Designing a minibinder against a bacterial inorganic triphosphatase

Target sequence: MAREIERKFLVTGEEWKKLADKQIHFAQGYLNDIQQPGSKSSVRIRIEGEQANINIKSLEIGLSRDEYEYPVDLDDAKKMLKTLCVGPVIEKIRYYVTFESHIWEIDVFLGDNEGLIVAEVELASEDEALQLPDWAAKEVTEIPRYYNISLSQRPYCNWSDDEKDN

Starting binder: QSERFALSERNYERIREALFENLRRLLRGEITPAQFAARIEVVVEDEMQDAQDRFLRRQRARQ

Co-folded model of the target and the binder:
Amino acid sequence: MAREIERKFLVTGEEWKKLADKQIHFAQGYLNDIQQPGSKSSVRIRIEGEQANINIKSLEIGLSRDEYEYPVDLDDAKKMLKTLCVGPVIEKIRYYVTFESHIWEIDVFLGDNEGLIVAEVELASEDEALQLPDWAAKEVTEIPRYYNISLSQRPYCNWSDDEKDN
Amino acid sequence: QSERFALSERNYERIREALFENLRRLLRGEITPAQFAARIEVVVEDEMQDAQDRFLRRQRARQ
């Protein structure tokens, strides 16, 4: 199975926006409650700009997981996000910034998660050296509340002041 | 050289076929989102088992 290695950081300042190659509006929601007993996967609908996909990720295949992603009709995805999701729809604008040969994905969350900005970078291995740009702040890779699946169940607006202060 | 357990193109195609068949039913209101997810989980599990069986057979043939 392919291994995905990703690090997450909080972001400081606004200067990174000037460095972005592009930005895309994302909206996503989950069709199933993965905390329900017997659930073995997450089923996610995501709109990325003018394109949409359905993503299935197995929860029961150890530390490495297969991910199955297929394009779906945009109008169908809009209907599913409006009427079929469990929990709130997560909206964000994803900015893409290249720094020292890595592509950083900086998510500026909207709606119930407004105020949250999380940067992500994928690495080829756990040992890969990563140079941090000036705008990369506290690393939150090991903090579950910053993950989309956690936000779908408890959005940023419901976080305590301590959780928001990090 | 180690080979990783991997799904074949046929495995992905069968998952896709089942996904879109059930997606059509979901959009028509014939099944619930929970039923949709459960049906897809069964198909994914079956295709994973098929790929694992094929991987193990290949390993034996190479020994």

All structures and effects on binding described here are computed predictions, not laboratory measurements.

Round 1. Problem: Leu19, in the binder's first helix, rests against the target's strand residues Ile54 and Tyr70. Tag the L19V variant as better, worse or a tie in predicted binding. Solution: Better, and L19V enters the reference, the best design so far. Val19 keeps Tyr70 but leaves Ile54, while binder Leu23 gains target Val72 and binder Phe20 loses it. The shorter side chain may let the helix settle more comfortably.

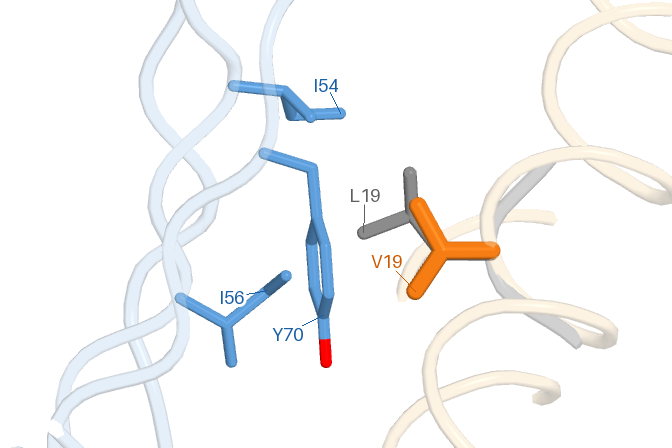
L19V beside target Ile54, Ile56 and Tyr70, with the old side chain gray, the new one orange and target residues blue. Here and below, any dashes link polar atoms that lie close in one sampled model; the discussion ignores those that don't recur across predictions.

Round 2. Problem: Binder Arg16 lies against target Tyr70, and Glu41, in the second helix, hydrogen-bonds to target Ser41 and the Lys40 backbone. If we make R16M+E41H, do we lose predicted affinity? Solution: Yes, it falls sharply, and no reliable complex emerges. Histidine probably cannot reproduce the carboxylate's hydrogen bonds, though R16M may share the blame.

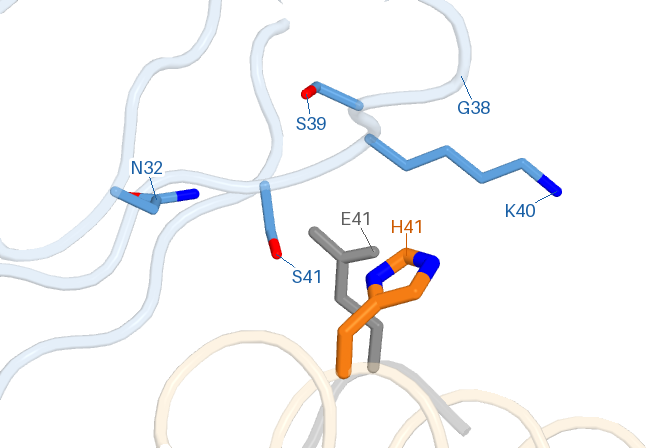
E41H near target Asn32, Lys40 and Ser41.

Round 3. Problem: Binder Ile15 contacts target Tyr68, and Pro33, early in the second helix, contacts target Leu31 and Leu84. Characterise the predicted effect of I15K+P33W on binding. Solution: Strongly unfavourable, leaving the binder's placement uncertain. Lysine brings charge to a nonpolar contact and tryptophan brings bulk to a compact one; either could be responsible.

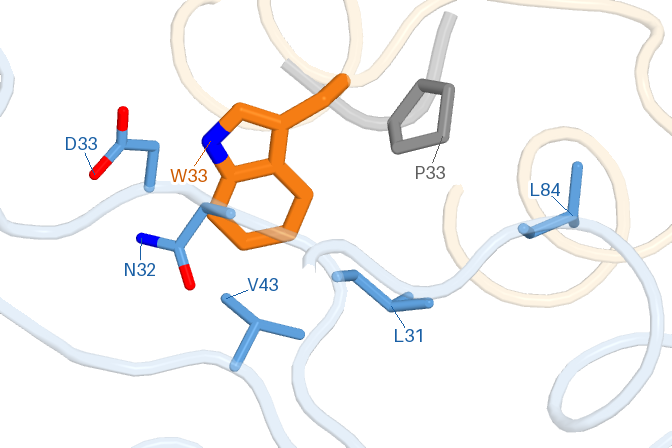
P33W overlaid on the earlier pose, near target Leu31, Asn32 and Leu84.

Round 4. Problem: Tyr12, in the binder's first helix, touches target Ala2 and Tyr68. Is Y12H predicted to be better, worse or a tie? Solution: Worse. His12 keeps Tyr68 but loses Ala2. A more polar ring may be less suited to this spot.

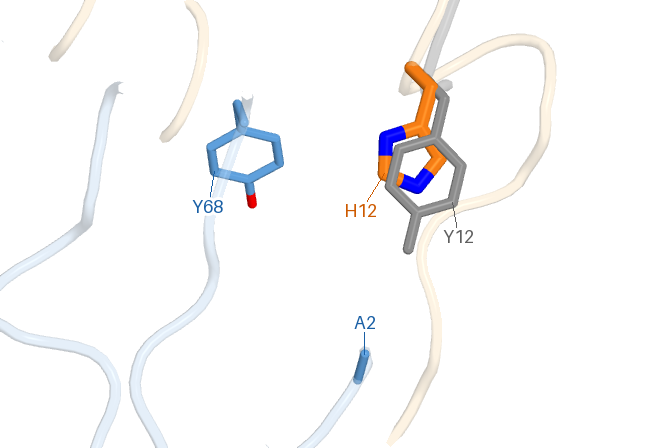
Y12H with target Ala2 and Tyr68.

Round 5. Problem: Binder Leu27 sits against the target's helical Asp76 and Met80, while binder Ala34 only grazes target Leu31. Does L27R+A34L cost predicted affinity? Solution: Yes, a great deal, and the model finds no convincing arrangement. Arginine could in principle pair with Asp76, but may spoil the packing on Met80. Crowding by Leu34 is also possible.

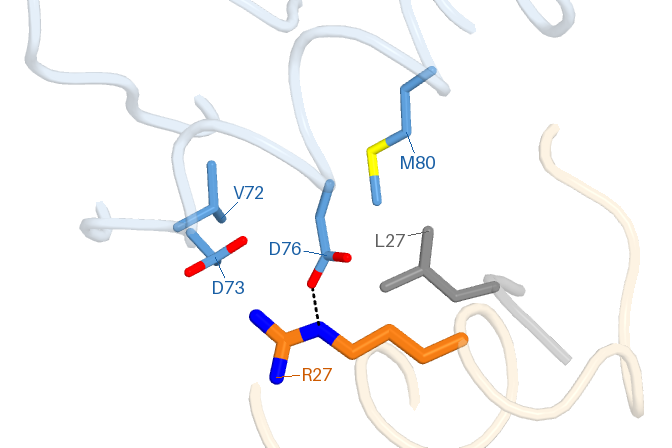
L27R among target Val72, Asp73, Asp76 and Met80.

Round 6. Problem: Binder Tyr12 contacts target Ala2 and Tyr68, and binder Phe20 contacts target Tyr70. How does Y12L+F20Y affect modelled binding? Solution: Favourably, and both mutations join the reference. Tyr20 keeps Tyr70 and adds a hydrogen bond to the backbone of target Pro71, presumably through its hydroxyl. Leu12 only brushes Tyr68, and binder Arg4 is no longer near the like-charged target Arg3. The hydrogen bond is an appealing explanation, but neither mutation is tried alone.

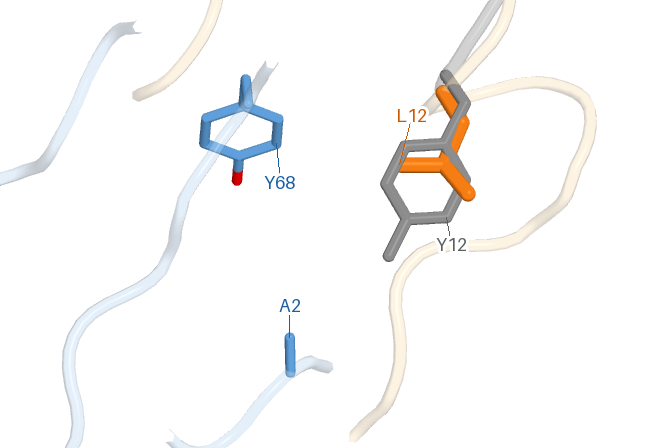
Y12L with target Ala2 and Tyr68.

Round 7. Problem: Phe36, in the binder's second helix, meets target Leu31, Val43 and Ile54. Tag F36G as better, worse or a tie in predicted binding. Solution: A tie, so the reference stands. Gly36 makes no lasting contact and the binder shifts: its Val19 and Leu23 reach target Ile54, and its Ala37 reaches Val43. This repacking may offset the missing ring, although binder Leu23, Leu26 and Pro33 lose target Val72, Leu84 and Leu31, respectively.

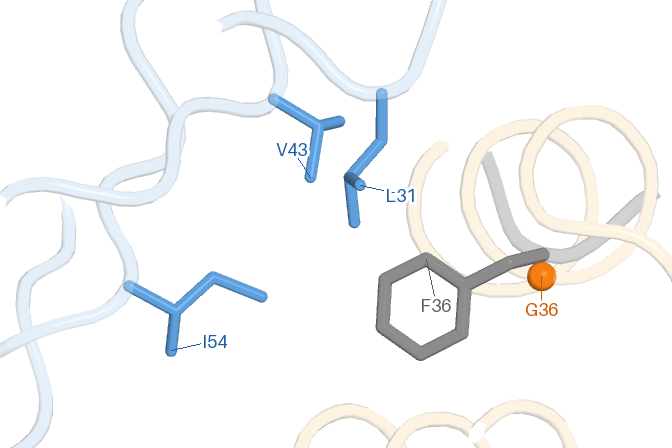
F36G beside target Leu31, Val43 and Ile54.

Round 8. Problem: Binder Leu7, in the opening loop, leans on target Tyr68, and binder Leu27 on target Asp76 and Met80. If we make L7I+L27F, is affinity expected to drop? Solution: Yes, steeply. Ile7 trades Tyr68 for target Met1. Phe27 keeps leucine's partners, but binder Leu23 moves from target Val72 to Ile54. Both mutations preserve hydrophobicity, so shape probably matters at one or both positions.

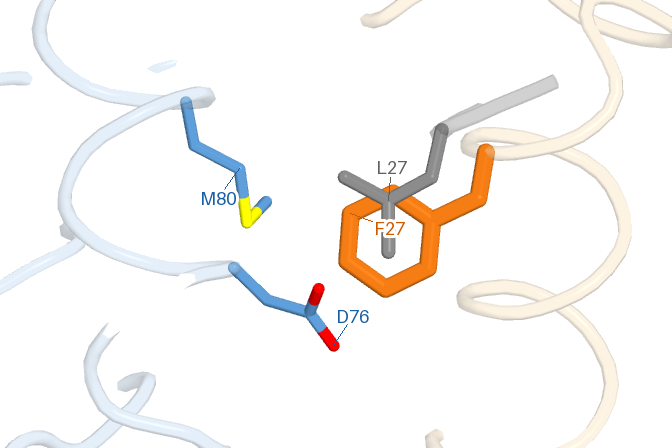
L27F against target Asp76 and Met80.

Round 9. Problem: Binder Glu3, in the opening loop, has no stable partner. Binder Glu45, in the second helix, forms a salt bridge with target Lys40 but lies near target Glu60. Characterise the predicted effect of E3V+E45F. Solution: Neutral, and neither mutation is kept. Neither new residue engages the target consistently. Losing the salt bridge may be balanced by relief from Glu60's like charge.

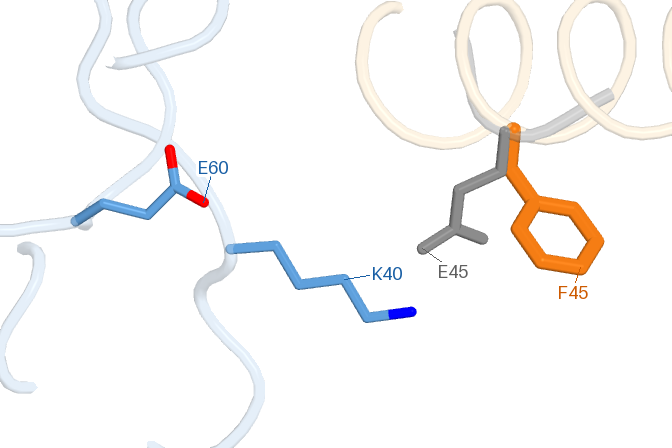
E45F with target Lys40 and Glu60.

Round 10. Problem: Binder Leu27, late in the first helix, contacts target Asp76 and Met80. Is L27N better, worse or a tie in the model? Solution: Far worse. Asn27 hardly reaches either residue, the binder moves, and its Leu23 loses target Val72. This isolated mutation suggests that a short polar amide cannot replace leucine's nonpolar surface.

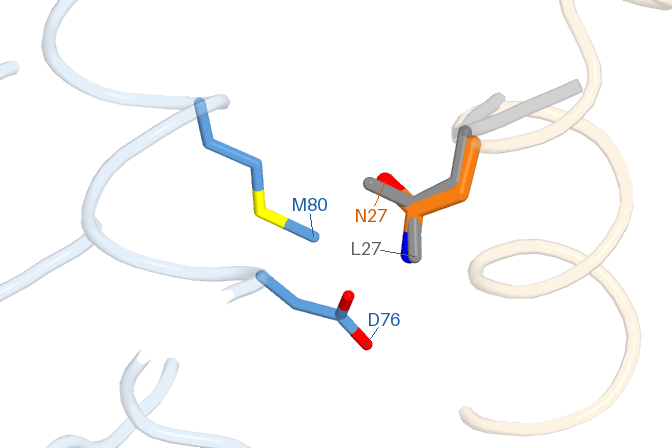
L27N beside target Asp76 and Met80.

Round 11. Problem: Binder Tyr20 touches target Tyr70 and hydrogen-bonds to the Pro71 backbone, while binder Pro33 meets target Leu31 and Leu84. Do we lose predicted affinity with Y20W+P33K? Solution: Yes, heavily, with no dependable binding geometry. Tryptophan lacks tyrosine's hydroxyl and lysine puts a charge beside leucines, but their effects cannot be separated.

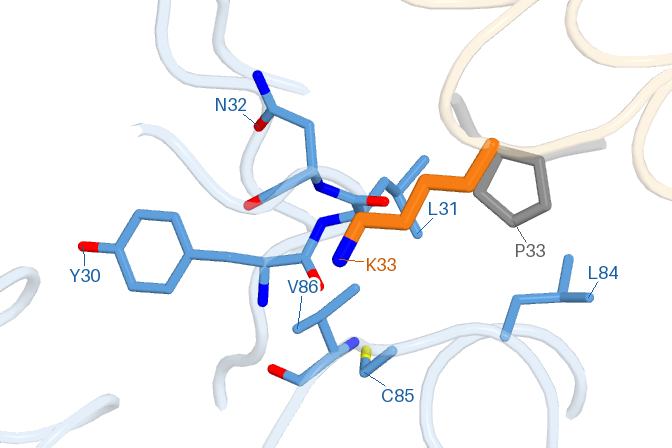
P33K overlaid on the earlier pose, near target Leu31, Leu84 and Val86.

Round 12. Problem: Binder Ile15 rests on target Tyr68, and binder Pro33 on target Leu31 and Leu84. What does I15V+P33H do to computed binding? Solution: It suffers badly, and the complex is unresolved. Since I15V is a mild trim, suspicion falls on replacing proline, whose rigid ring suits the start of a helix, but this remains an inference.

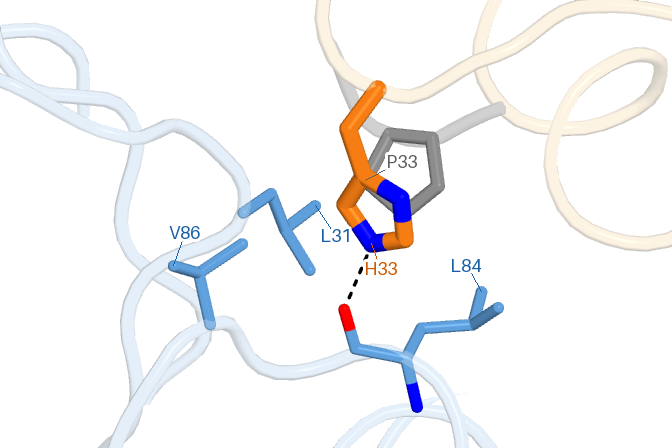
P33H near target Leu31, Leu84 and Val86.

Round 13. Problem: Gln1, at the binder's amino terminus, has no persistent contact with the target. Tag Q1R as better, worse or a tie in predicted binding. Solution: A tie, and Gln1 stays. Arg1 finds no partner either, so its charge probably has little to act on.

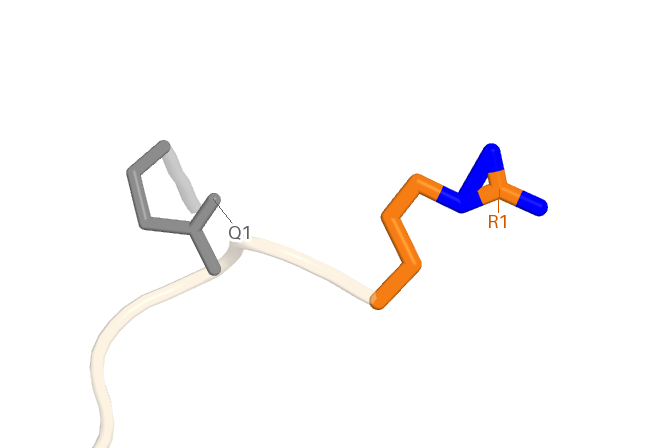
Q1R with the old binder overlaid on the new pose and no target residue close enough to draw.

Round 14. Problem: Binder Leu23 nestles against target Val72 and Met80, and binder Pro33 against target Leu31 and Leu84. If we make L23R+P33A, does predicted affinity fall? Solution: Yes, drastically, and the binder cannot be placed with confidence. Burying arginine among nonpolar residues is likely costly, though losing proline may also contribute.

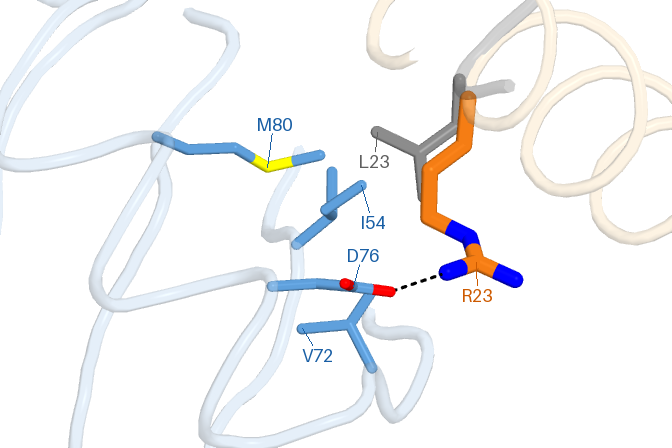
L23R among target Ile54, Val72, Asp76 and Met80.

Round 15. Problem: Binder Val19 now contacts target Ile56 and Tyr70, and binder Ala34 skims target Leu31. Characterise the predicted effect of V19L+A34E. Solution: Unfavourable. Leu19 adds target Ile54 to those contacts, while Glu34 has no steady partner. The result agrees with the preference for valine in round 1, although A34E may play a part. Extra contact need not mean a better fit.

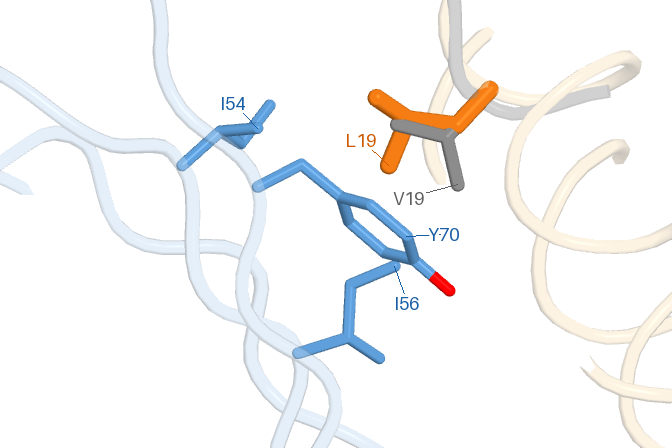
V19L with target Ile54, Ile56 and Tyr70.

Round 16. Problem: Binder Leu23, in the first helix, touches target Val72 and Met80. Is L23T predicted to be better, worse or a tie? Solution: Much worse. Thr23 loses both and touches target Ile54 instead. It appears too short and polar to bridge the target's loop and helix.

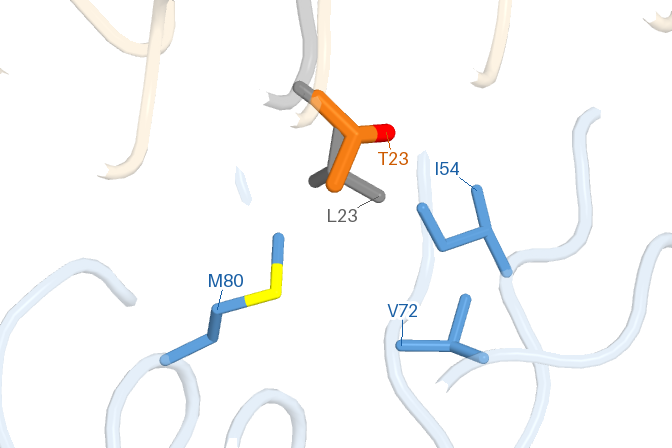
L23T near target Ile54, Val72 and Met80.

Round 17. Problem: Binder Leu26, late in the first helix, lies against the target's helical Leu84. Do we give up predicted affinity with L26A? Solution: Yes, a large amount. Ala26 still touches Leu84, but the binder shifts. Its Ile15 loses target Tyr68, and its Val19 and Tyr20 leave Tyr70 for Ile54 and Val72, respectively, while its Leu23 gains Asp76. Leucine's bulk may hold the whole helix in register.

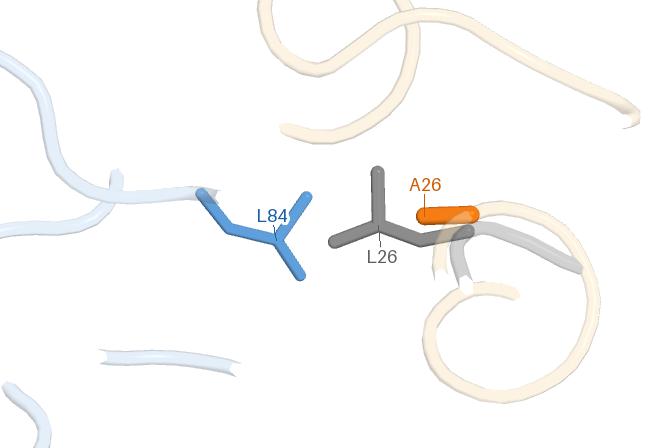
L26A beside target Leu84, with the old binder overlaid on the new pose.

Round 18. Problem: Binder Ala6, in the opening loop, has no regular partner, and Ala37, in the second helix, touches target Asn32. Characterise the predicted effect of A6S+A37V. Solution: Favourable, and both mutations enter the reference. Val37 keeps Asn32 and reaches target Val43, Ser6 lightly touches target Ser64, and binder Pro33 loses target Leu31. Valine plausibly fills spare nonpolar space, but the credit belongs to the pair.

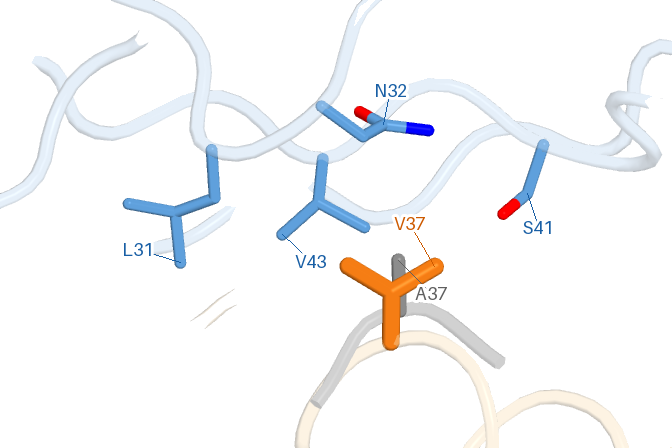
A37V among target Leu31, Asn32, Ser41 and Val43.

The best design overall carries A6S+Y12L+L19V+F20Y+A37V. It is predicted to bind far better than the starting binder, with a confidently modelled interface.

Final binder: QSERFSLSERNLERIREAVYENLRRLLRGEITPAQFVARIEVVVEDEMQDAQDRFLRRQRARQ

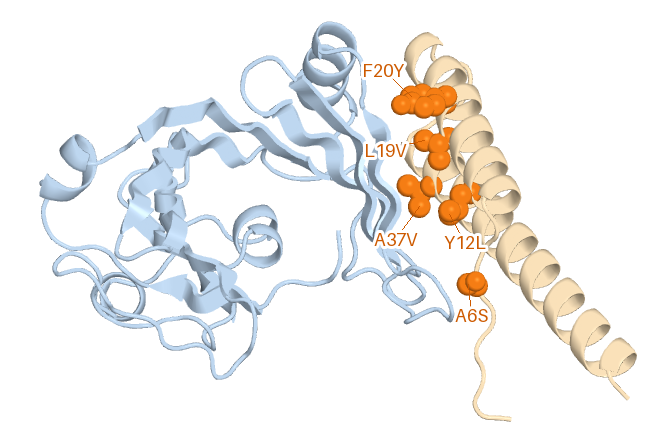
The final complex, with the target pale blue, the binder pale orange and side chains that differ from the start as orange spheres.

For this target, the predictions favor well-fitted nonpolar side chains along the binder's first helix. The clearest evidence is for leucine at 23, 26 and 27, facing target Val72, Met80, Leu84 and Asp76; a smaller or more polar replacement alone at each causes a large predicted loss. Valine is preferred to leucine at binder position 19, against target Ile56 and Tyr70. Binder Leu7 and Ile15 cover target Tyr68, and Arg16 and Tyr20 cover Tyr70, with Tyr20 also bonding to the target's backbone, though these are tested only in pairs.

On the second helix, the predictions favor keeping binder Pro33 against target Leu84, Val37 against Val43, and Glu41 hydrogen-bonded to Ser41, again on evidence from paired mutations. Binder Ile40 and Val44 add untested packing on target Ile56 and Tyr68. Binder Phe36, the Glu45 salt bridge and positions 1 and 3 appear more tolerant. The changes to avoid are histidine at binder position 12, shrinking the key leucines and, more tentatively, replacing Pro33 or putting charged or bulky side chains into snug nonpolar sites.